Mutations in a nanobody designed against a Pseudoalteromonas YchJ-like protein

The target is the YchJ-like middle NTF2-like domain-containing protein from Pseudoalteromonas.

Target sequence: MCHCGLPQPFADCCGRFVSRAIDAPDAQSLMRSRYSAFCEQAIDYLCFTCSEKALEQNPREEVAEFAQAAHFVRLHIMDYEPGDALAYVEFKAFYIIADTLHCIHERSQFIQQHHQWKYDSGQLFEAADVKLRRNDPCPCLSGNKFKKCCMS

Starting nanobody (the binder), numbered sequentially along the chain: QVQLVESGGGLVQAGGSLRLSCAASGFTHFPIGDHWYRQAPGKEREWVAAILSITGKTHYADSVKGRFTISRDNAKNTVYLQMNSLKPEDTAVYYCNVKTMIGMFQREDYWGQGTQVTVSA

Backbone model:
Amino acid sequence: MCHCGLPQPFADCCGRFVSRAIDAPDAQSLMRSRYSAFCEQAIDYLCFTCSEKALEQNPREEVAEFAQAAHFVRLHIMDYEPGDALAYVEFKAFYIIADTLHCIHERSQFIQQHHQWKYDSGQLFEAADVKLRRNDPCPCLSGNKFKKCCMS
Amino acid sequence: QVQLVESGGGLVQAGGSLRLSCAASGFTHFPIGDHWYRQAPGKEREWVAAILSITGKTHYADSVKGRFTISRDNAKNTVYLQMNSLKPEDTAVYYCNVKTMIGMFQREDYWGQGTQVTVSA
């Protein structure tokens, strides 16, 4: 299963885009590939897939610090609004830092630059943090306890 | 709630030194970096230095390289700016800034109220 939640292995799914073998064909595929790039700490891909505005607002080193700190465990796509030049993807991305599960709930705007989809901006929604305990079910939904799964 | 309190500013002669401190309380769980900015009268706020939270890597504006040193004491949750070989051009209000990630590519900035540094000729 790919990091993004699709059933294919990463190499046959988001890995094709993260390796830059082919371009993501639409904004939803780009969003999934950017999530997978965070999981892989593929910082060059994250920078490559930003609009000029988004890249200016997100220095490479700070993106790398976050990707290193956050253990991403799940992506849920909530809505997709396709378009020719402008598209939106609304999602929840779940990550762990220490014993706290965090959720990013964002409706992201994607644009085309030079015939390539790029992340441009996003509207954030409130989401609650959840304190994880050792014996809780793992938030990755593996069926294991947190202590024997994403805690280690 | 995150609070940032700067201290250590003052009046100093050219060639002198000052050490600024920025103490954080109510700290968020995932800061990505600590920064110093400064703003001289009639000018835009400019970036001075940064120290990254995980790697500890430091970065400096060209105007202060070799003269200023940023450091962090994690036990005290405090960042420092050691300013040596001060010049009148360094006169400004110095602001502490902490950046945190709140989205996939969304940042939130926390700012202190500033501390005045005046360098006399």
């Amino acid at each position: 299963m790919c990091h993004c939640g699709l059933p294919q292995p990463f190499a046959d799914c988001c890995g094709r885009f993260v390796s830059r073998a082919i371009d993501a064909p639409d904004a939803q595929s780009l969003m999934r590939s950017r999530y997978s790039a965070f999981c892989e700490q593929a910082i060059d891909y994250l920078c490559f897939t930003c609009s000029e505005k988004a890249l200016e607002q997100n220095p490479r080193e700070e993106v790398a610090e976050f990707a290193q700190a956050a253990h991403f465990v799940r992506l849920h796509i909530m809505d997709y609004e396709p378009g020719d030049a402008l598209a939106y993807v609304e999602f929840k991305a779940f990550y762990i830092i220490a014993d706290t599960l965090h959720c990013i709930h964002e409706r992201s705007q994607f644009i085309q630059q030079h015939h390539q989809w790029k992340y441009d901006s996003g509207q954030l929604f409130e989401a609650a943090d959840v304190k994880l305990r050792r014996n809780d079910p793992c938030p990755c939904l593996s069926g294991n306890k947190f202590k024997k799964c994403c805690m280690s | 709630q995150v609070q940032l309190v700067e201290s250590g500013g003052g009046l100093v002669q050219a060639g002198g030194s000052l050490r600024l401190s920025c103490a954080a309380s109510g700290f968020t769980h995932f800061p990505i970096g600590d920064h110093w900015y400064r703003q001289a009268p009639g000018k835009e706020r400019e970036w001075v230095a940064a120290i990254l939270s995980i790697t500890g890597k430091t970065h400096y504006a060209d105007s202060v390289k070799g003269r200023f040193t940023i450091s962090r004491d994690n036990a005290k949750n405090t960042v420092y700016l050691q300013m040596n070989s001060l010049k009148p051009e360094d006169t400004a209000v110095y602001y502490c800034n902490v950046k945190t990630m709140i989205g996939m590519f969304q940042r939130e900035d926390y700012w202190g109220q500033g501390t005045q540094v005046t360098v006399s000729a």

All structures and changes in binding described here are computed predictions, not measurements.

1. R107E reverses a charge in the binder's CDR3. The starting design, which is the first incumbent, has no reliable pose, so R107 has no assignable contacts. The mutant is likely a poorer binder than the incumbent. It also lacks a reliable pose, leaving no structural explanation.

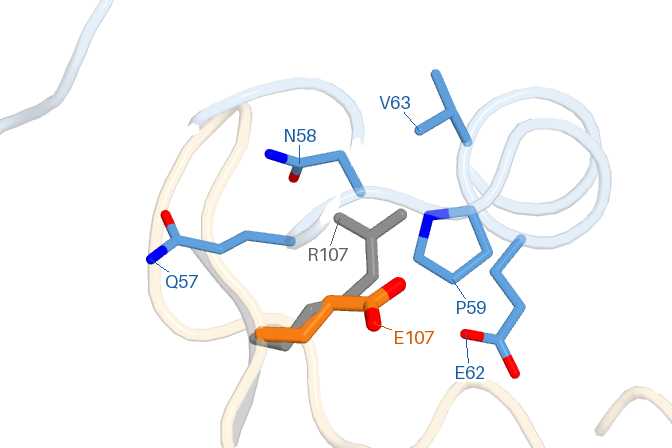
R107E beside target Q57, N58, P59, E62 and V63, with the old side chain gray, the new one orange and target residues blue. Only one of the repeated predictions is pictured each time, with dashes for its possible hydrogen bonds; some don't hold up in repeat predictions, and the text doesn't count them.

2. F30H puts a smaller, more polar ring in CDR1, where the partners of F30 are undefined. According to the model, F30H likely diminishes binding. The placement of the nanobody stays uncertain, and the loss cannot be traced to any contact.

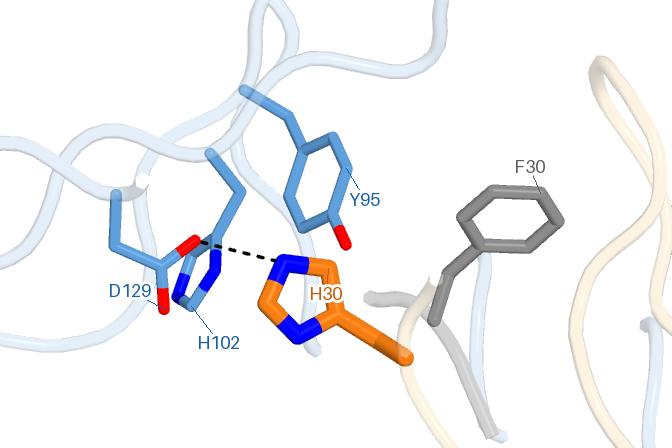
F30H with target Y95, H102 and D129, the old binder superposed on the new pose.

3. I32K replaces a hydrophobic CDR1 residue, also without known partners, with a positively charged one. Once I32K is in place, the binder is predicted to hold the target more loosely. Neither pose is dependable enough to show why, and the starting design remains the incumbent.

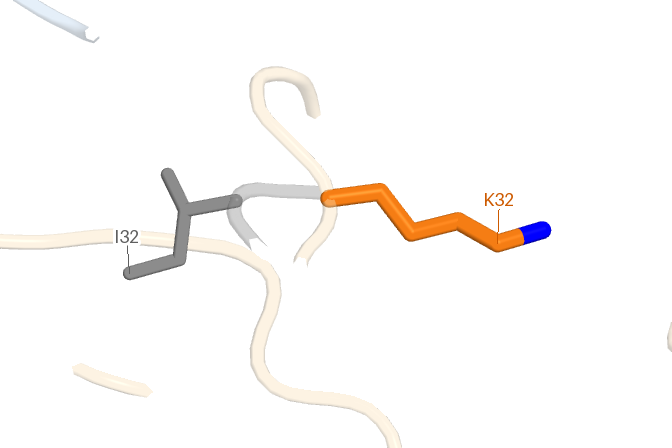
I32K, the old binder superposed on the new pose, with no target residue near enough to draw.

4. M101Q exchanges a CDR3 methionine with no established contacts for an amide of similar length. With M101Q, predicted binding comes out far stronger than for the incumbent, and the mutation is carried forward. The complex now has a defined pose, with Q101 against F66 on a target helix. That contact hardly explains so large a gain; glutamine may help CDR3 settle into a shape that fits.

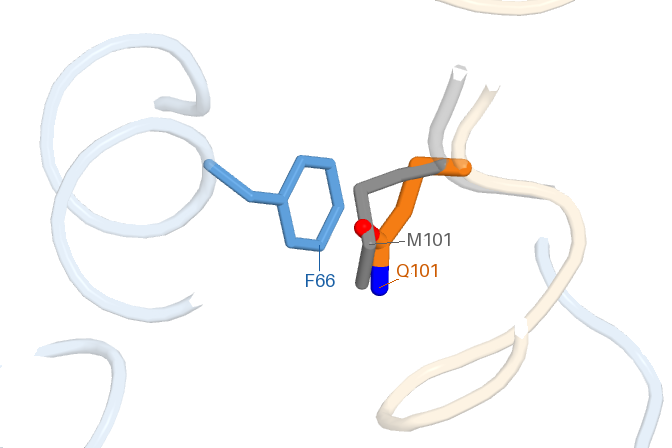
M101Q and target F66.

5. R107Q removes the charge from a CDR3 arginine that, in the new incumbent, lies against target N58 and E62, hydrogen bonding to the first and forming a salt bridge with the second. R107Q is predicted to disfavor binding. Q107 only grazes this region, and binder F30 leaves target F66, although binder M104 gains target Y35. The acidic site probably calls for a long, positive side chain, consistent with the result for R107E.

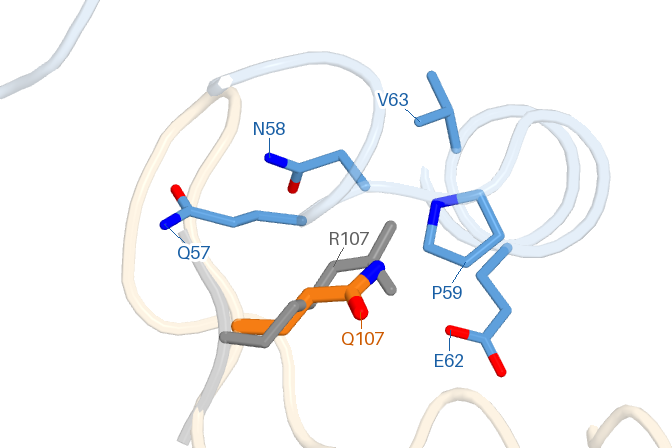
R107Q with target Q57, N58, P59, E62 and V63.

6. F105T shrinks a CDR3 residue whose ring contacts target F38, C50, A54, N58, V63 and Y119, and whose backbone hydrogen bonds to N58. The mutant is likely a poorer binder than the incumbent. T105 keeps the backbone bond, still touches N58 and Y119, and adds a hydrogen bond to target R34, but loses the other four partners. Binder F30 and I32 also lose contacts. Threonine seems too short for this largely hydrophobic pocket, and a new salt bridge from binder K99 to target E62 does not compensate.

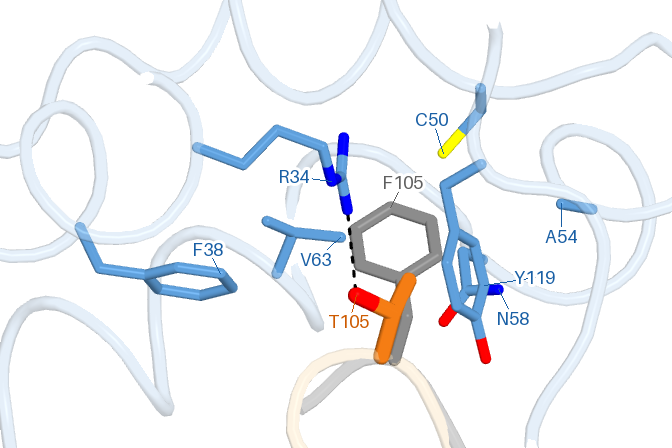
F105T among target R34, F38, C50, A54, N58, V63 and Y119.

7. F30Y adds a hydroxyl to the CDR1 ring that rests on target F66, A69 and I97. The model indicates that F30Y likely diminishes binding. Y30 retains A69 and I97 but gives up F66 to binder I32, while binder L52 shifts from target E65 to E61. As histidine also fared worse, this nonpolar patch may prefer a ring without polar atoms.

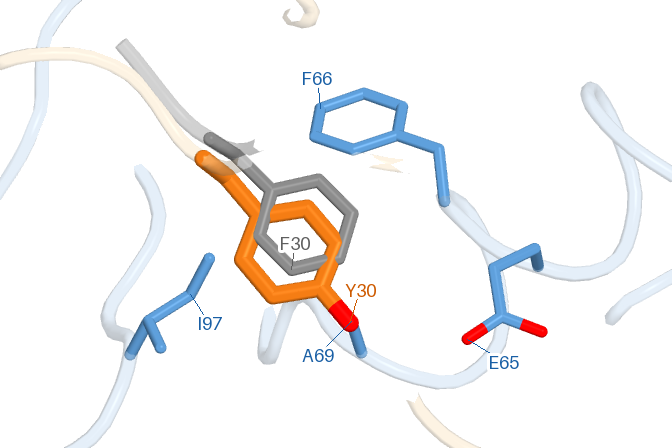
F30Y with target E65, F66, A69 and I97.

8. T28W, I54T and F105I are made together. T28 in CDR1 only brushes target D129, I54 in CDR2 lies on target E65, Q68 and A69 with a backbone hydrogen bond to E65, and F105 fills the pocket at target F38. Carrying all three, the binder is expected to bind more loosely. W28 remains peripheral, and T54 adds a hydrogen bond to E65 but loses Q68 and A69. I105 reaches only target N58 and Y119. The shorter side chains at 54 and 105 plausibly cover too little surface, though their effects cannot be separated.

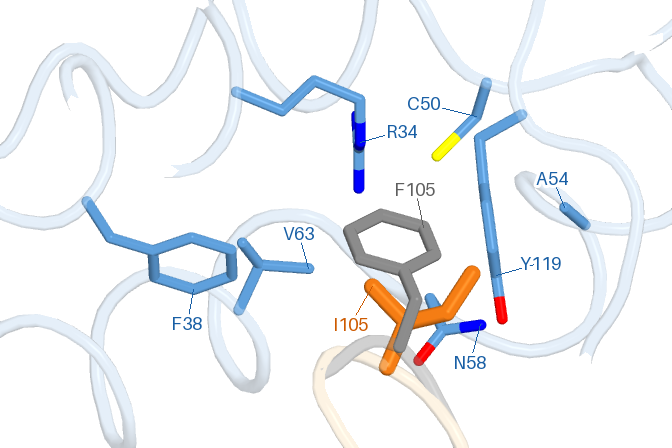
F105I with target R34, F38, C50, A54, N58, V63 and Y119.

9. T55Y enlarges a CDR2 threonine that sits against target E65 and hydrogen bonds to it through both backbone and side chain. With T55Y, computed binding comes out far weaker than for the incumbent. Y55 moves onto target Q68 and A69, losing both bonds, and binder F30 and I32 lose contacts with the same helix. The ring probably cannot fit where a small hydroxyl side chain holds the carboxylate.

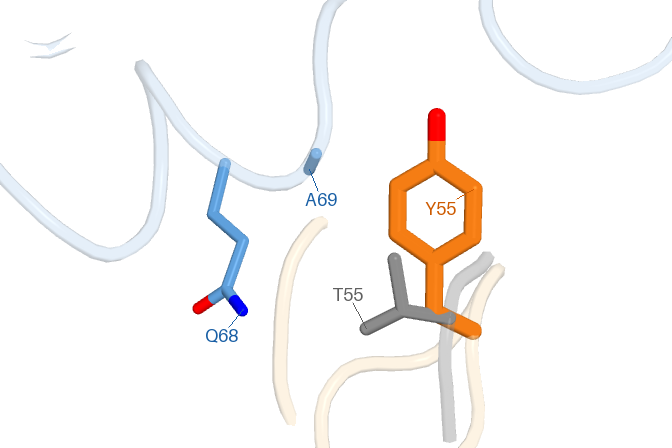
T55Y with target Q68 and A69, the old binder superposed on the new pose.

10. L52F, I54F and F105M are combined. In CDR2, L52 touches target E65 and I54 spans E65, Q68 and A69, while F105 occupies the pocket at target F38. The set is predicted to favor binding, and this mutant becomes the incumbent. F52 extends across target E61, E62 and E65, and F54 keeps the backbone bond to E65 and the contacts with Q68 and A69. M105 still reaches target F38, N58, V63 and Y119. Broader coverage of the helix with the pocket still occupied may outweigh the hydrogen bonds lost by binder H59 and Q106, but no single mutation can be credited.

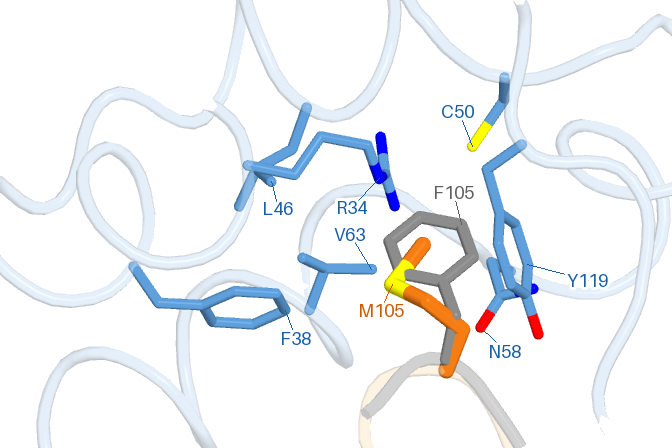
F105M with target R34, F38, L46, C50, N58, V63 and Y119.

11. F54Y, I102M and M105Q alter the binder residues that rest, respectively, on target Q68 and A69, on target L124, and in the F38 pocket. The mutant is likely on par with the incumbent and is not retained. Y54 preserves the contacts of phenylalanine, M102 only skims L124, and Q105 loses target V63 but keeps F38, N58 and Y119. Binder Q106 gains a hydrogen bond to target E106, so gains and losses may cancel. Since glutamine reaches F38 where threonine and isoleucine do not, length may matter more at 105 than strict hydrophobicity.

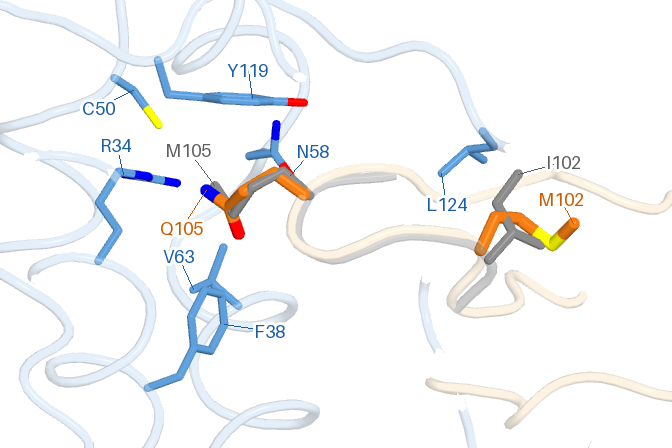
M105Q and I102M with target R34, F38, C50, N58, V63, Y119 and L124.

12. F54H changes the CDR2 ring that covers target Q68 and A69 while its backbone bonds to E65. By the model's account, F54H likely has no effect on binding, and F54 stays. H54 keeps these contacts and adds a hydrogen bond to the backbone of Q68. The site appears to accept polar and nonpolar rings alike, perhaps because the extra bond only replaces one to water.

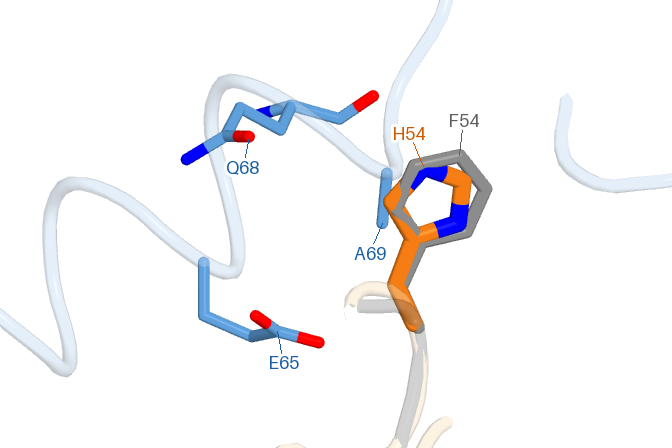
F54H with target E65, Q68 and A69.

13. F54P places proline at the same CDR2 position, where F54 meets target E65, Q68 and A69. With proline installed, the binder is predicted to bind much more loosely. P54 touches target A69 and I97, but the backbone bond to E65 disappears, and binder F30, I32 and F52 each lose a contact with the helix. Proline has no amide hydrogen to donate and restricts the loop's shape. Every other residue tried here keeps the bond, so its loss is a likely cause.

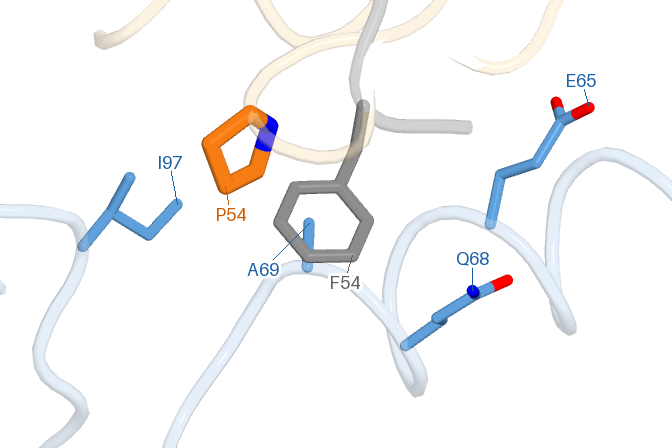
F54P with target E65, Q68, A69 and I97.

14. G33V adds a side chain to a CDR1 glycine that makes no persistent contact with the target. With G33V, predicted binding comes out stronger than for the incumbent, and the mutation is kept. V33 lies against target E62, binder K99 forms a salt bridge with that glutamate, and binder H59 regains its hydrogen bond to target E61. Valine probably fills a gap and may steady the neighboring polar contacts.

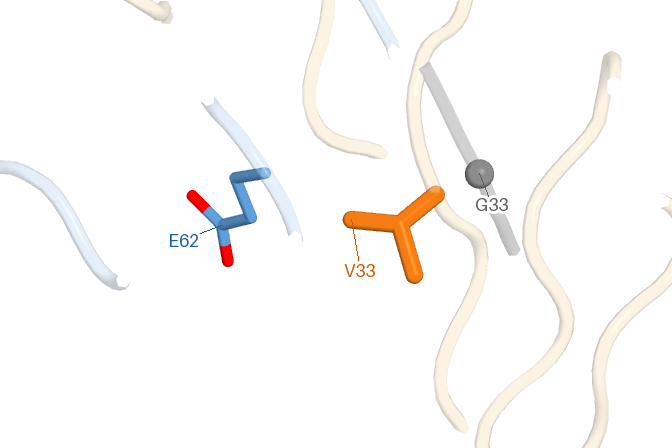
G33V and target E62.

15. T55S removes a methyl group from the CDR2 threonine that touches and hydrogen bonds to target E65. T55S is predicted to have a neutral influence on binding, and T55 stays. S55 loses the packing contact but keeps the backbone and side-chain bonds. Together with T55Y, this suggests that a small side chain bearing a hydroxyl matters more than the methyl.

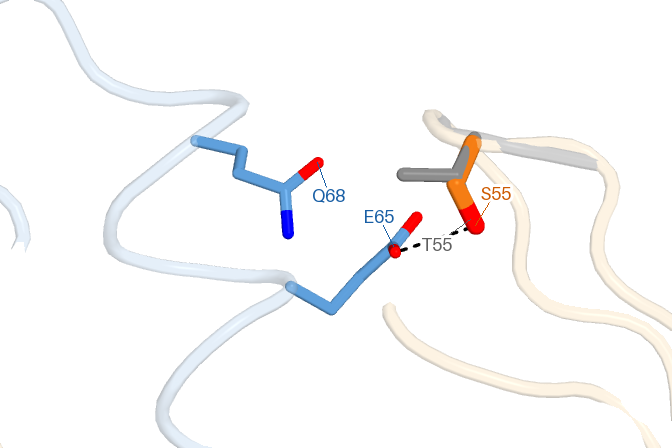
T55S with target E65 and Q68.

The best design overall is the mutant from paragraph 14, carrying G33V, L52F, I54F, M101Q and F105M. It has a confidently modelled interface and is predicted to bind far better than the starting nanobody.

Final sequence: QVQLVESGGGLVQAGGSLRLSCAASGFTHFPIVDHWYRQAPGKEREWVAAIFSFTGKTHYADSVKGRFTISRDNAKNTVYLQMNSLKPEDTAVYYCNVKTQIGMMQREDYWGQGTQVTVSA

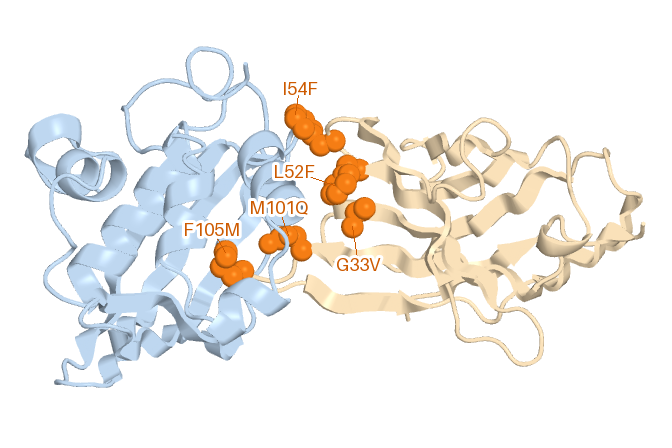
The final complex, with the target pale blue, the binder pale orange and side chains that differ from the start as orange spheres.

The predictions favor a binder that grips the target's acidic helix from E61 to A69. Target E65 takes hydrogen bonds from the backbone of binder residues 53 to 55 and from threonine or serine at 55. Target E62 pairs with binder K99 and R107, flanked by V33 and F52. A ring at binder position 54 suits target Q68 and A69, while the nonpolar patch at target F66, A69 and I97 is covered by binder F30, I32 and Q101, the last giving the largest predicted gain.

Beside the helix, the models favor a side chain at binder position 105 long enough to reach target F38, such as methionine or phenylalanine. Binder M104, never varied, lies against target F38, F72, F91, A93 and I104. The predictions disfavor proline at binder position 54, a bulky ring at 55, short branched residues at 105, polar rings at 30, lysine at 32 and loss of the positive charge at 107.